# Tuning a minibinder against an activator of HSP90 ATPase

The surface this binder covers is a stretch of β-strands and neighbouring loops on the Activator of HSP90 ATPase from Kaistia, whose sequence here may represent a single domain. The binder has 93 residues and meets that surface mainly through its first two helices.

Target sequence: MKDLPSLTLKRQIKASPARIFKAWTDPAKLVHWFGPRETEEGSVVAETDLRVGGAYNIRFRSSDGREHGASGVYQEVVPDEKLVFTWTWLEMPEMPTLMTITLRGEEGGTMLTLTHALLADEATVASHRDGWEGAIDKLERFVTRGAKK

Starting binder: SDKIIKRQVENFKKGIKKGKDPELLVLRFLLYVKAFNPKEPYVRKFVVDVLKEMLEKDKEVLKENYKEIVETFEKRGYLEDEEIKKVVEEIGK

Predicted complex (target, then binder):
């Protein structure tokens, strides 16, 4: 079996695991933060069926006008702690990949770990790392901005 | 969710005709096998269709991955389906 590359990102976020978990799983939250830095404001559409075997779909438009979308199925759902779900870009239907999000509560916040596995090659890892870093920046702002109100 | 999953099944089947690397195809296929509900008839048909196509085109890759295929299918409950069981046994020949 081939060993395909993966990326892992870690971020300490000053918000509860429950708040971060909700941001990842509630379509009403996803539409406010999801996407790379260049995501067109207001373009995110999301739907989720948050259960093992449930499906999700998310679409967005980048600032250059290109439309993107991904869908998949939840394999693990551990409230406030862990999500494992498949990730297939609509443009590449033959290439399902695997996402893992873990949330470890700690004093003052949460350590978020994001792993995106089974990527095609190192160039794909680099581009996806860049995209996820931008998305996690937006997630962090979304979940901490609301906490300060 | 059934609508989204049915679309993923259809899109994967179309996409495998473009596939260049049969070992990656098996890996990607098994990722879906692990995620999908084996009790859904359209999922079982998807599994049979993909395995039959690979038996025609890439039998040696299936044989090389036989242990992982059987382990995955047994763990998920796919081998309870007689048509899937027959196709998996054909790989083992």
């Amino acid at each position: 079996m081939k060993d395909l590359p993966s990326l892992t990102l870690k971020r300490q976020i000053k918000a509860s695991p429950a708040r971060i978990f909700k941001a990842w799983t509630d379509p009403a939250k996803l539409v406010h933060w999801f996407g790379p830095r260049e995501t067109e404001e207001g373009s995110v559409v999301a739907e989720t069926d948050l259960r093992v075997g449930g499906a999700y779909n998310i679409r967005f438009r980048s600032s250059d006008g290109r439309e993107h979308g991904a869908s998949g199925v939840y394999q693990e759902v551990v409230p406030d702690e862990k999500l494992v779900f498949t990730w297939t870009w609509l443009e590449m239907p033959e290439m399902p990949t695997l996402m893992t999000i873990t949330l470890r509560g700690e004093e003052g916040g949460t350590m978020l770990t994001l792993t995106h596995a089974l990527l095609a090659d190192e160039a794909t890892v680099a581009s996806h790392r860049d995209g996820w870093e931008g998305a996690i920046d937006k997630l962090e702002r979304f979940v901490t901005r609301g906490a300060k109100k | 969710s059934d609508k989204i999953i049915k679309r993923q099944v259809e899109n994967f089947k179309k996409g495998i005709k473009k596939g260049k690397d049969p070992e990656l195809l098996v890996l990607r296929f098994l990722l879906y096998v692990k995620a999908f509900n084996p009790k859904e008839p359209y999922v079982r048909k998807f599994v049979v269709d993909v395995l039959k196509e690979m038996l025609e085109k890439d039998k040696e890759v299936l044989k090389e991955n036989y242990k992982e295929i059987v382990e995955t299918f047994e763990k998920r409950g796919y081998l309870e389906d007689e048509e899937i069981k027959k196709v998996v046994e054909e790989i083992g020949k």

At the outset, binder helix 1 runs across target strand residues A55, S71 and V73 toward the loop containing P93, E94, M95 and P96. Helix 2 meets the same loop, along with target T86, T88, L118 and the target's N-terminus. All structures and binding effects described here are computed, and confirming them would take experiments.

Each trial mutates the incumbent, meaning the best design so far, and is judged against it. Mutations always refer to the binder.

## Trial 1: N11Y

Binder N11, in helix 1, rests against target P93. Judged against the incumbent, the N11Y variant's predicted hold on the target is far looser. The variant cannot be placed reliably on the target, so there are no new contacts to interpret. A bulky ring may fit poorly beside this loop. The starting design stays.

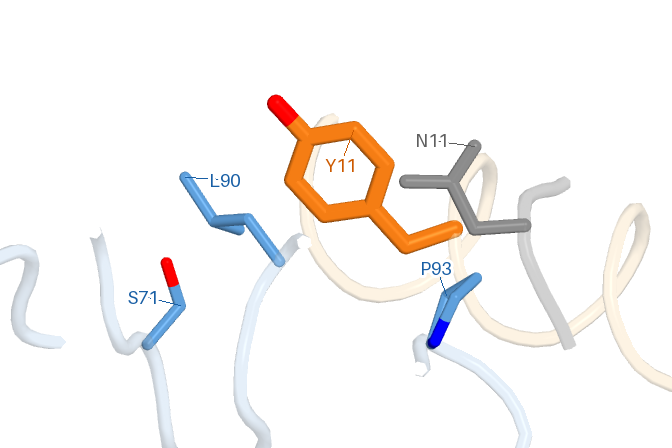
N11Y near target S71, L90 and P93, with the old side chain gray, the new one orange and target residues blue. Each close-up shows one of several predicted models, with close polar atoms joined by dashes; the discussion ignores those that don't recur across predictions.

## Trial 2: N11D+R28I

Binder N11 touches target P93, while R28 in helix 2 lies against target M95 and P96 and hydrogen-bonds to the backbones of P96 and L118. With N11D+R28I, the binder is expected to bind more tightly, and this variant becomes the incumbent.

The binder shifts on the target. D11 has no lasting contact, and I28 keeps M95 and P96 without the hydrogen bonds. Binder S1 lets go of target D49 and A55, but binder F12, L24 and L25 all gain target M95. Enclosing that methionine may outweigh the losses, though neither mutation can be credited alone.

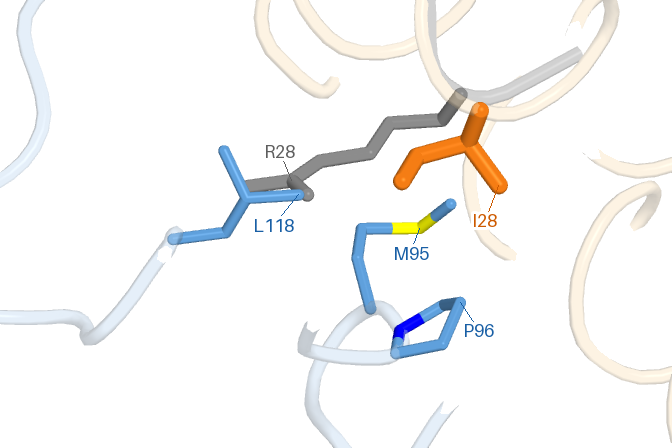
R28I with target M95, P96 and L118, the old binder superimposed on the new pose.

## Trial 3: L31V

In the shifted pose, binder L31 in helix 2 leans on target Q75 and forms a backbone hydrogen bond to it. Variant L31V is predicted to be affinity-lowering and is set aside.

V31 only grazes target Q75, T86 and L118, and binder F12 and L25 lose target M95. In this setting, the shorter side chain probably supports helix 2 less well.

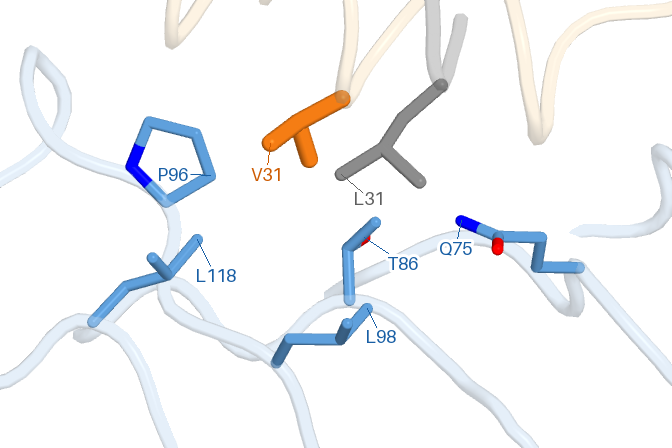
L31V with target Q75, T86, P96, L98 and L118.

## Trial 4: Y78F

Y78F removes a hydroxyl from a binder loop residue that has no consistent contact with the target. The binder with Y78F is predicted to bind about as avidly as the incumbent, which stays.

F78 also remains off the interface, which likely explains the indifference. A new contact between binder R7 and target L90 brings no evident benefit.

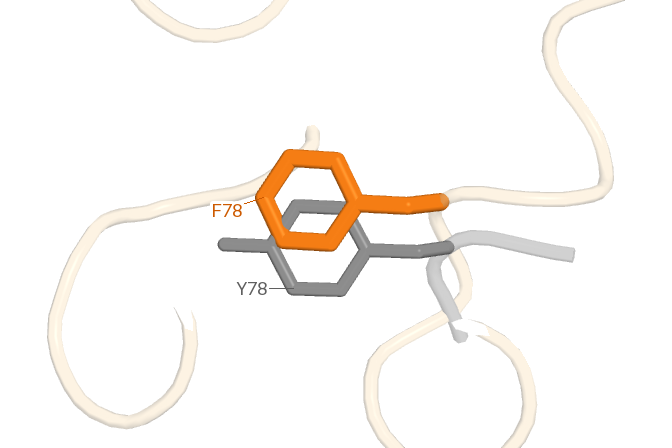
Y78F, with no target residue near enough to draw.

## Trial 5: I4Q+L27D

Binder I4 in helix 1 touches target A55, and binder L27 in helix 2 touches target L118. When you put I4Q+L27D into the binder, predicted affinity falls steeply, so neither is kept.

Q4 still reaches A55, whereas D27 trades L118 for target M1, and binder F12 loses target M95. Both mutations put polar groups at nonpolar contacts, where shedding water is costly. The charged aspartate is a plausible culprit, but the two effects cannot be separated.

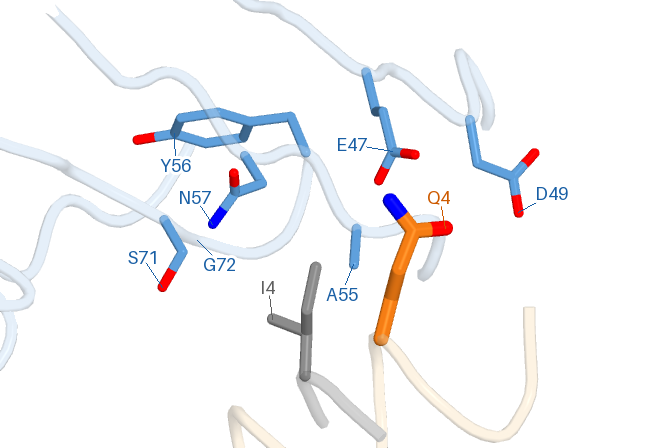
I4Q among target residues including E47, A55, Y56 and N57.

## Trial 6: L31Y

L31Y puts an aromatic ring in place of the leucine that contacts target Q75 and hydrogen-bonds to it through the backbone. The prediction classifies this mutant as affinity-reducing, and the incumbent stands.

Y31 touches target Q75 and L98, but the hydrogen bond is gone. Accommodating the ring may disturb the local backbone fit by more than the added contact repays.

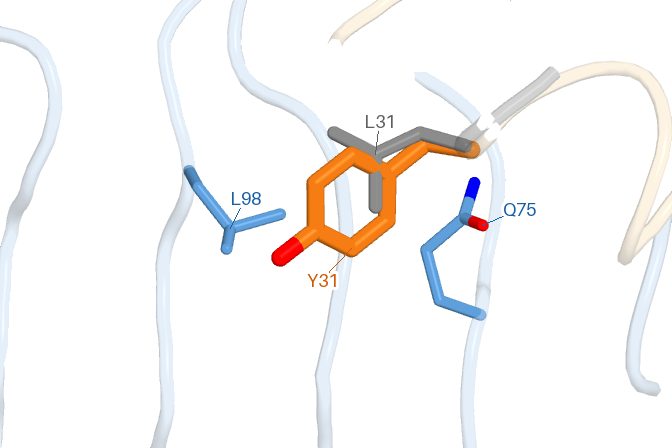
L31Y beside target Q75 and L98.

## Trial 7: Q8R+Y32S+A35T+F36Y

Binder Q8 in helix 1 sits over target G72. In helix 2, Y32 brushes target T86 and P96, and A35 skims the area around target V73, which F36 contacts from the following loop. The modelled hold of Q8R+Y32S+A35T+F36Y is much looser than the incumbent's, and the set is dropped.

No dependable binding geometry emerges. Adding a charge over the strands and removing the ring at position 32 are both possible causes.

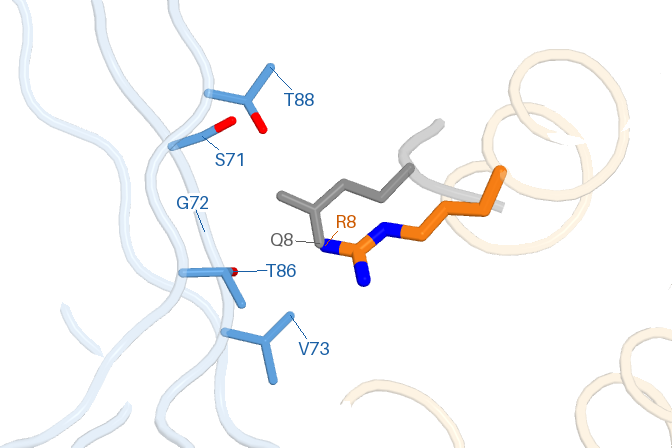
Q8R near target S71, G72, V73, T86 and T88, the variant superimposed on the earlier pose.

## Trial 8: D21I

Binder D21, in the loop before helix 2, forms a salt bridge with target K2. With D21I, the binder is expected to bind far less tightly, so the aspartate stays.

I21 finds no stable partner. Binder F12 and I28 also lose target M95, and binder L31 loses its packing against target Q75. The charge pair may therefore help position the binder well beyond the loop itself.

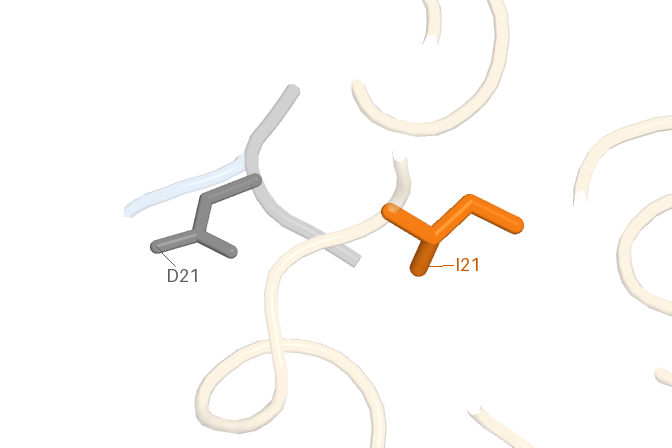
D21I, with the old binder superimposed on the new pose and no target residue within drawing range.

## Trial 9: R7K+Q8M+L31V+K34D

In helix 1, binder R7 grazes target L90 and Q8 covers target G72. In helix 2, L31 engages target Q75, while K34 has no regular partner. Variant R7K+Q8M+L31V+K34D is computed to be affinity-lowering and is not retained.

K7 brushes target P93, and M8 spans target G72 and V73. V31 keeps the backbone hydrogen bond to Q75, which D34 now touches. As with L31V alone, binder F12 and L25 lose target M95, suggesting that valine contributes to the decline and could mask a useful companion mutation.

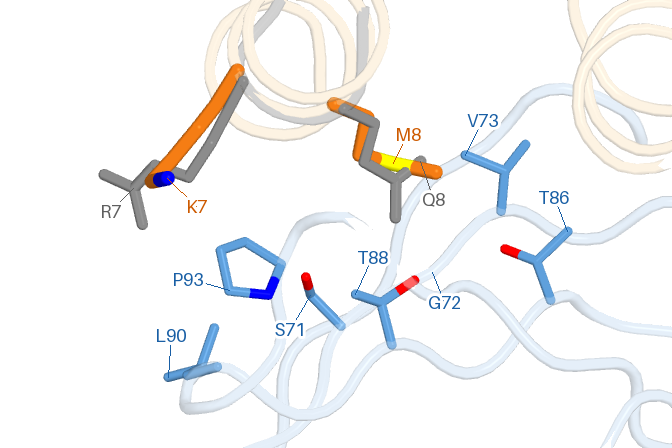
Q8M and R7K with target residues including G72, V73, L90 and P93.

## Trial 10: G15A

Binder G15 lies in helix 1 and makes no persistent target contact. The binder with G15A should, by prediction, bind more avidly than the incumbent, and it takes over.

The added methyl lightly touches target M95. Binder Y32 settles against target P96, although binder F12 loses M95. These modest changes hardly explain the gain. Alanine favors helices more than glycine does, so a steadier helix 1 is a reasonable inference.

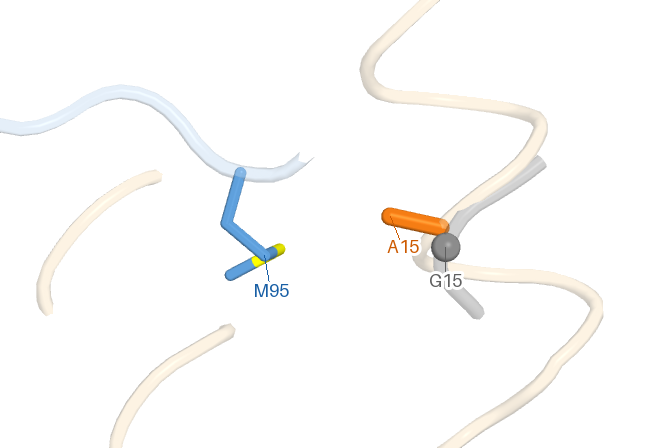
G15A beside target M95.

## Trial 11: L24E

Binder L24 in helix 2 contacts two nonpolar target residues, L4 and M95. When you introduce L24E, computed affinity drops sharply, and the incumbent remains.

E24 keeps L4 but loses M95, which binder K20 now touches. A carboxylate is probably a poor match here, since these neighbours screen it from water without offering a compensating charge.

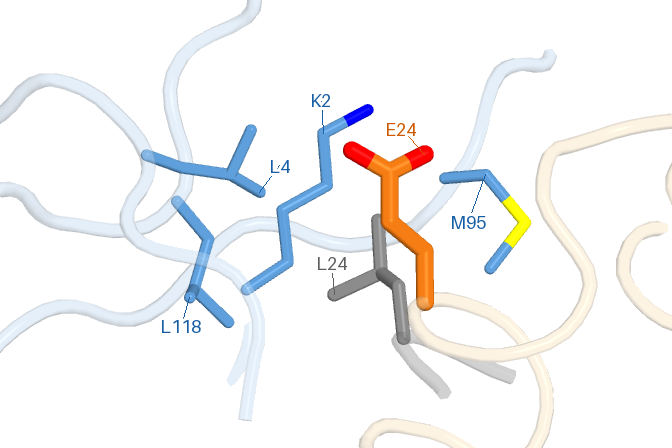
L24E with target K2, L4, M95 and L118.

## Trial 12: Y32L

Binder Y32 in helix 2 rests on target P96. The Y32L mutant's predicted classification is strongly affinity-reducing, so tyrosine is kept.

L32 loses P96 and makes only glancing contact with target T86. Aromatic faces pair well with proline rings, and leucine, though hydrophobic, apparently lacks the shape and reach to substitute.

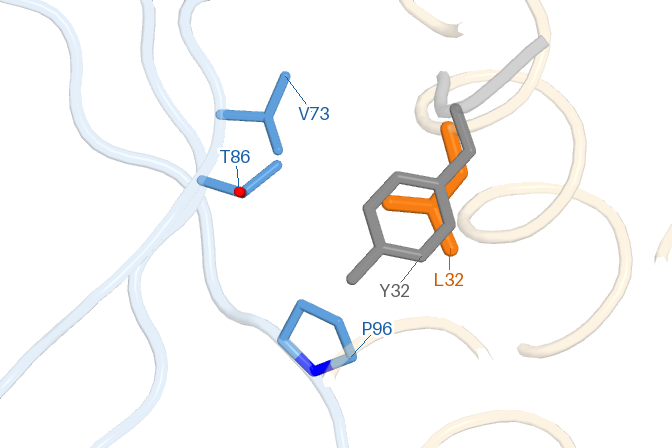
Y32L with target V73, T86 and P96.

## Trial 13: L25Q

Binder L25 in helix 2 lies against target M95. Judged against the incumbent, the L25Q variant's predicted hold is firmer, making it the new incumbent.

Q25 preserves the M95 contact, and binder F12 regains its own. Glutamine may touch methionine with its methylene groups while leaving its amide in water. Compared with L24E, this suggests that tolerance for polarity depends on the exact position, on charge, or on both.

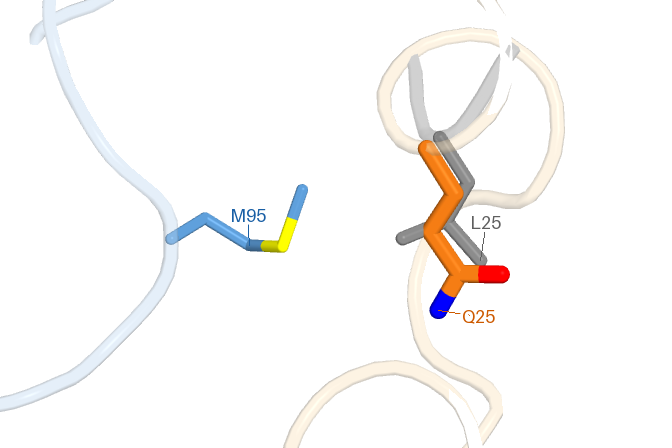
L25Q beside target M95.

## Trial 14: E23D+I28W+Y32W+F36L

Along binder helix 2, E23 grazes target K2, I28 contacts target M95 and P96, and Y32 contacts target V73 and P96. Binder F36 also meets V73. With E23D+I28W+Y32W+F36L, the binder is expected to bind much less tightly, and all four are discarded.

W28 covers target E94, M95 and P96, and W32 keeps P96, but D23 and L36 disengage. Binder F12 and L24 lose M95. Two tryptophans may crowd the loop and displace their neighbours, though no single cause is isolated.

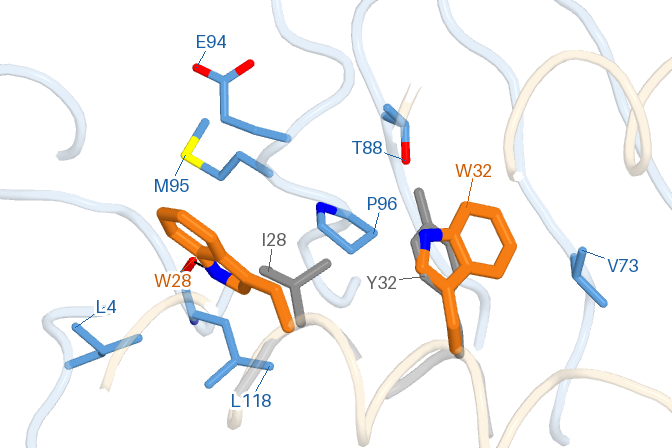
I28W and Y32W near target V73, E94, M95 and P96, the old binder superimposed on the new pose.

## Trial 15: Q8M+I28R+L31V+F36M

Binder Q8 now hydrogen-bonds to target S71. I28 touches target M95 and P96, L31 touches target Q75, and F36 touches target V73. Variant Q8M+I28R+L31V+F36M is predicted to be affinity-enhancing and becomes the incumbent.

The binder moves again. M8 stretches across target S71, G72 and V73, and M36 keeps V73. The restored R28 recovers its hydrogen bonds to the backbones of target P96 and L118, while V31 sits against target T86 and P96. Binder S1 hydrogen-bonds to target D49 and A55, although binder L24 loses target K2 and L4.

Valine at position 31 was unfavorable alone, so it may suit this pose better than the previous one. The credit belongs to the combination.

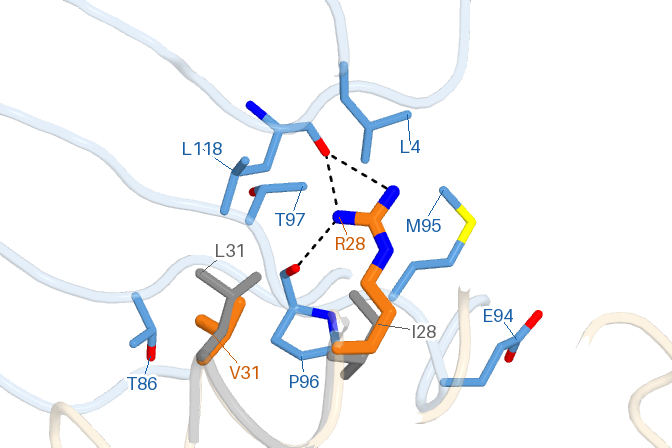
I28R and L31V near target T86, M95, P96 and L118, the old binder superimposed on the new pose.

## Trial 16: A15Q+E23Y+Y32W+N65M

Binder A15 touches target E94, while E23 and the helix 4 residue N65 brush target M1. Binder Y32 lies on target P96 and hydrogen-bonds to target T88. The binder with A15Q+E23Y+Y32W+N65M is predicted to bind far less avidly than the incumbent, which stays.

Its placement is too uncertain to assign contacts. All four side chains grow, so crowding is possible, and tryptophan lacks the tyrosine hydroxyl that can pair with T88.

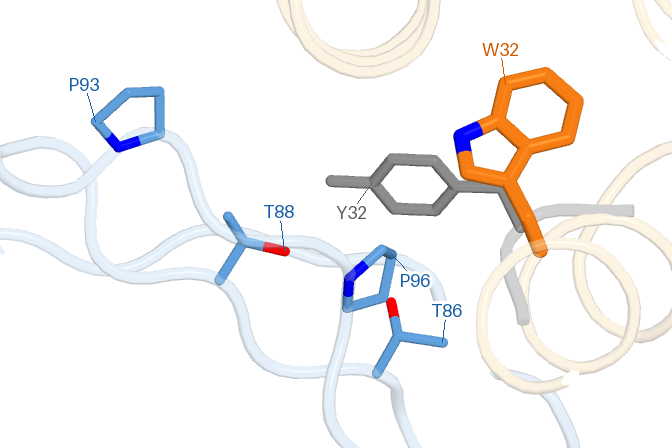
Y32W with target T86, T88, P93 and P96.

## Trial 17: I5A+D11V+L27F+E68R

In helix 1, binder I5 contacts target A55 and V73, and D11 contacts target P93. Binder L27 meets target M1 and L4, and binder E68 in helix 4 also meets M1. When you introduce I5A+D11V+L27F+E68R, modelled affinity plunges, and the incumbent is unchanged.

No trustworthy complex is obtained, leaving the cause open. Alanine may leave a gap over the strands, or the larger residues may disturb the fit at the target's N-terminus.

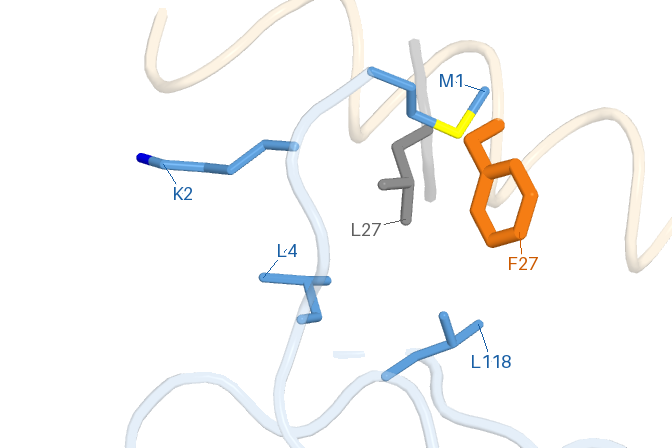
L27F with target M1, K2, L4 and L118.

## What this target wants from a binder

The best design comes from trial 15 and is predicted to bind far more strongly than the start. It carries Q8M+N11D+G15A+L25Q+L31V+F36M, with position 28 back to its original arginine.

Final binder: SDKIIKRMVEDFKKAIKKGKDPELQVLRFLVYVKAMNPKEPYVRKFVVDVLKEMLEKDKEVLKENYKEIVETFEKRGYLEDEEIKKVVEEIGK

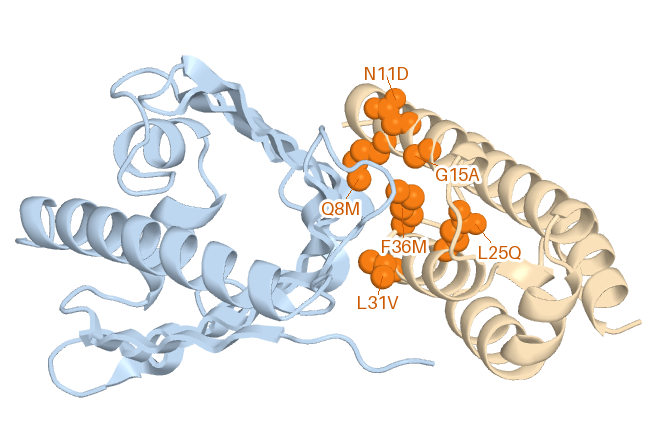
The final complex, with the target pale blue, the binder pale orange and side chains that differ from the start as orange spheres.

Over the target's strands, the predictions favor nonpolar side chains: binder I4, I5, M8, A35 and M36 cover the region around target A55 and V73, with binder S1 adding hydrogen bonds at the edge. Around target P96, they favor binder F12, V31, an arginine at 28 that reaches the target backbone, and a tyrosine at 32 that also bonds to target T88. Isoleucine at 28 and leucine at 31 serve in another pose, so these positions are best chosen together. Alanine is preferred to glycine at 15, and glutamine to leucine at 25, each supported by a single mutation.

The predictions disfavor tyrosine at binder positions 11 and 31, and every variant that replaces Y32. They also argue for keeping D21 and a nonpolar L24, although both were tested in an earlier pose and neither is a firm contact in the final one. Leucine remains the safer choice at 27, against target M1 and L4, but its alternatives were tried only alongside other mutations.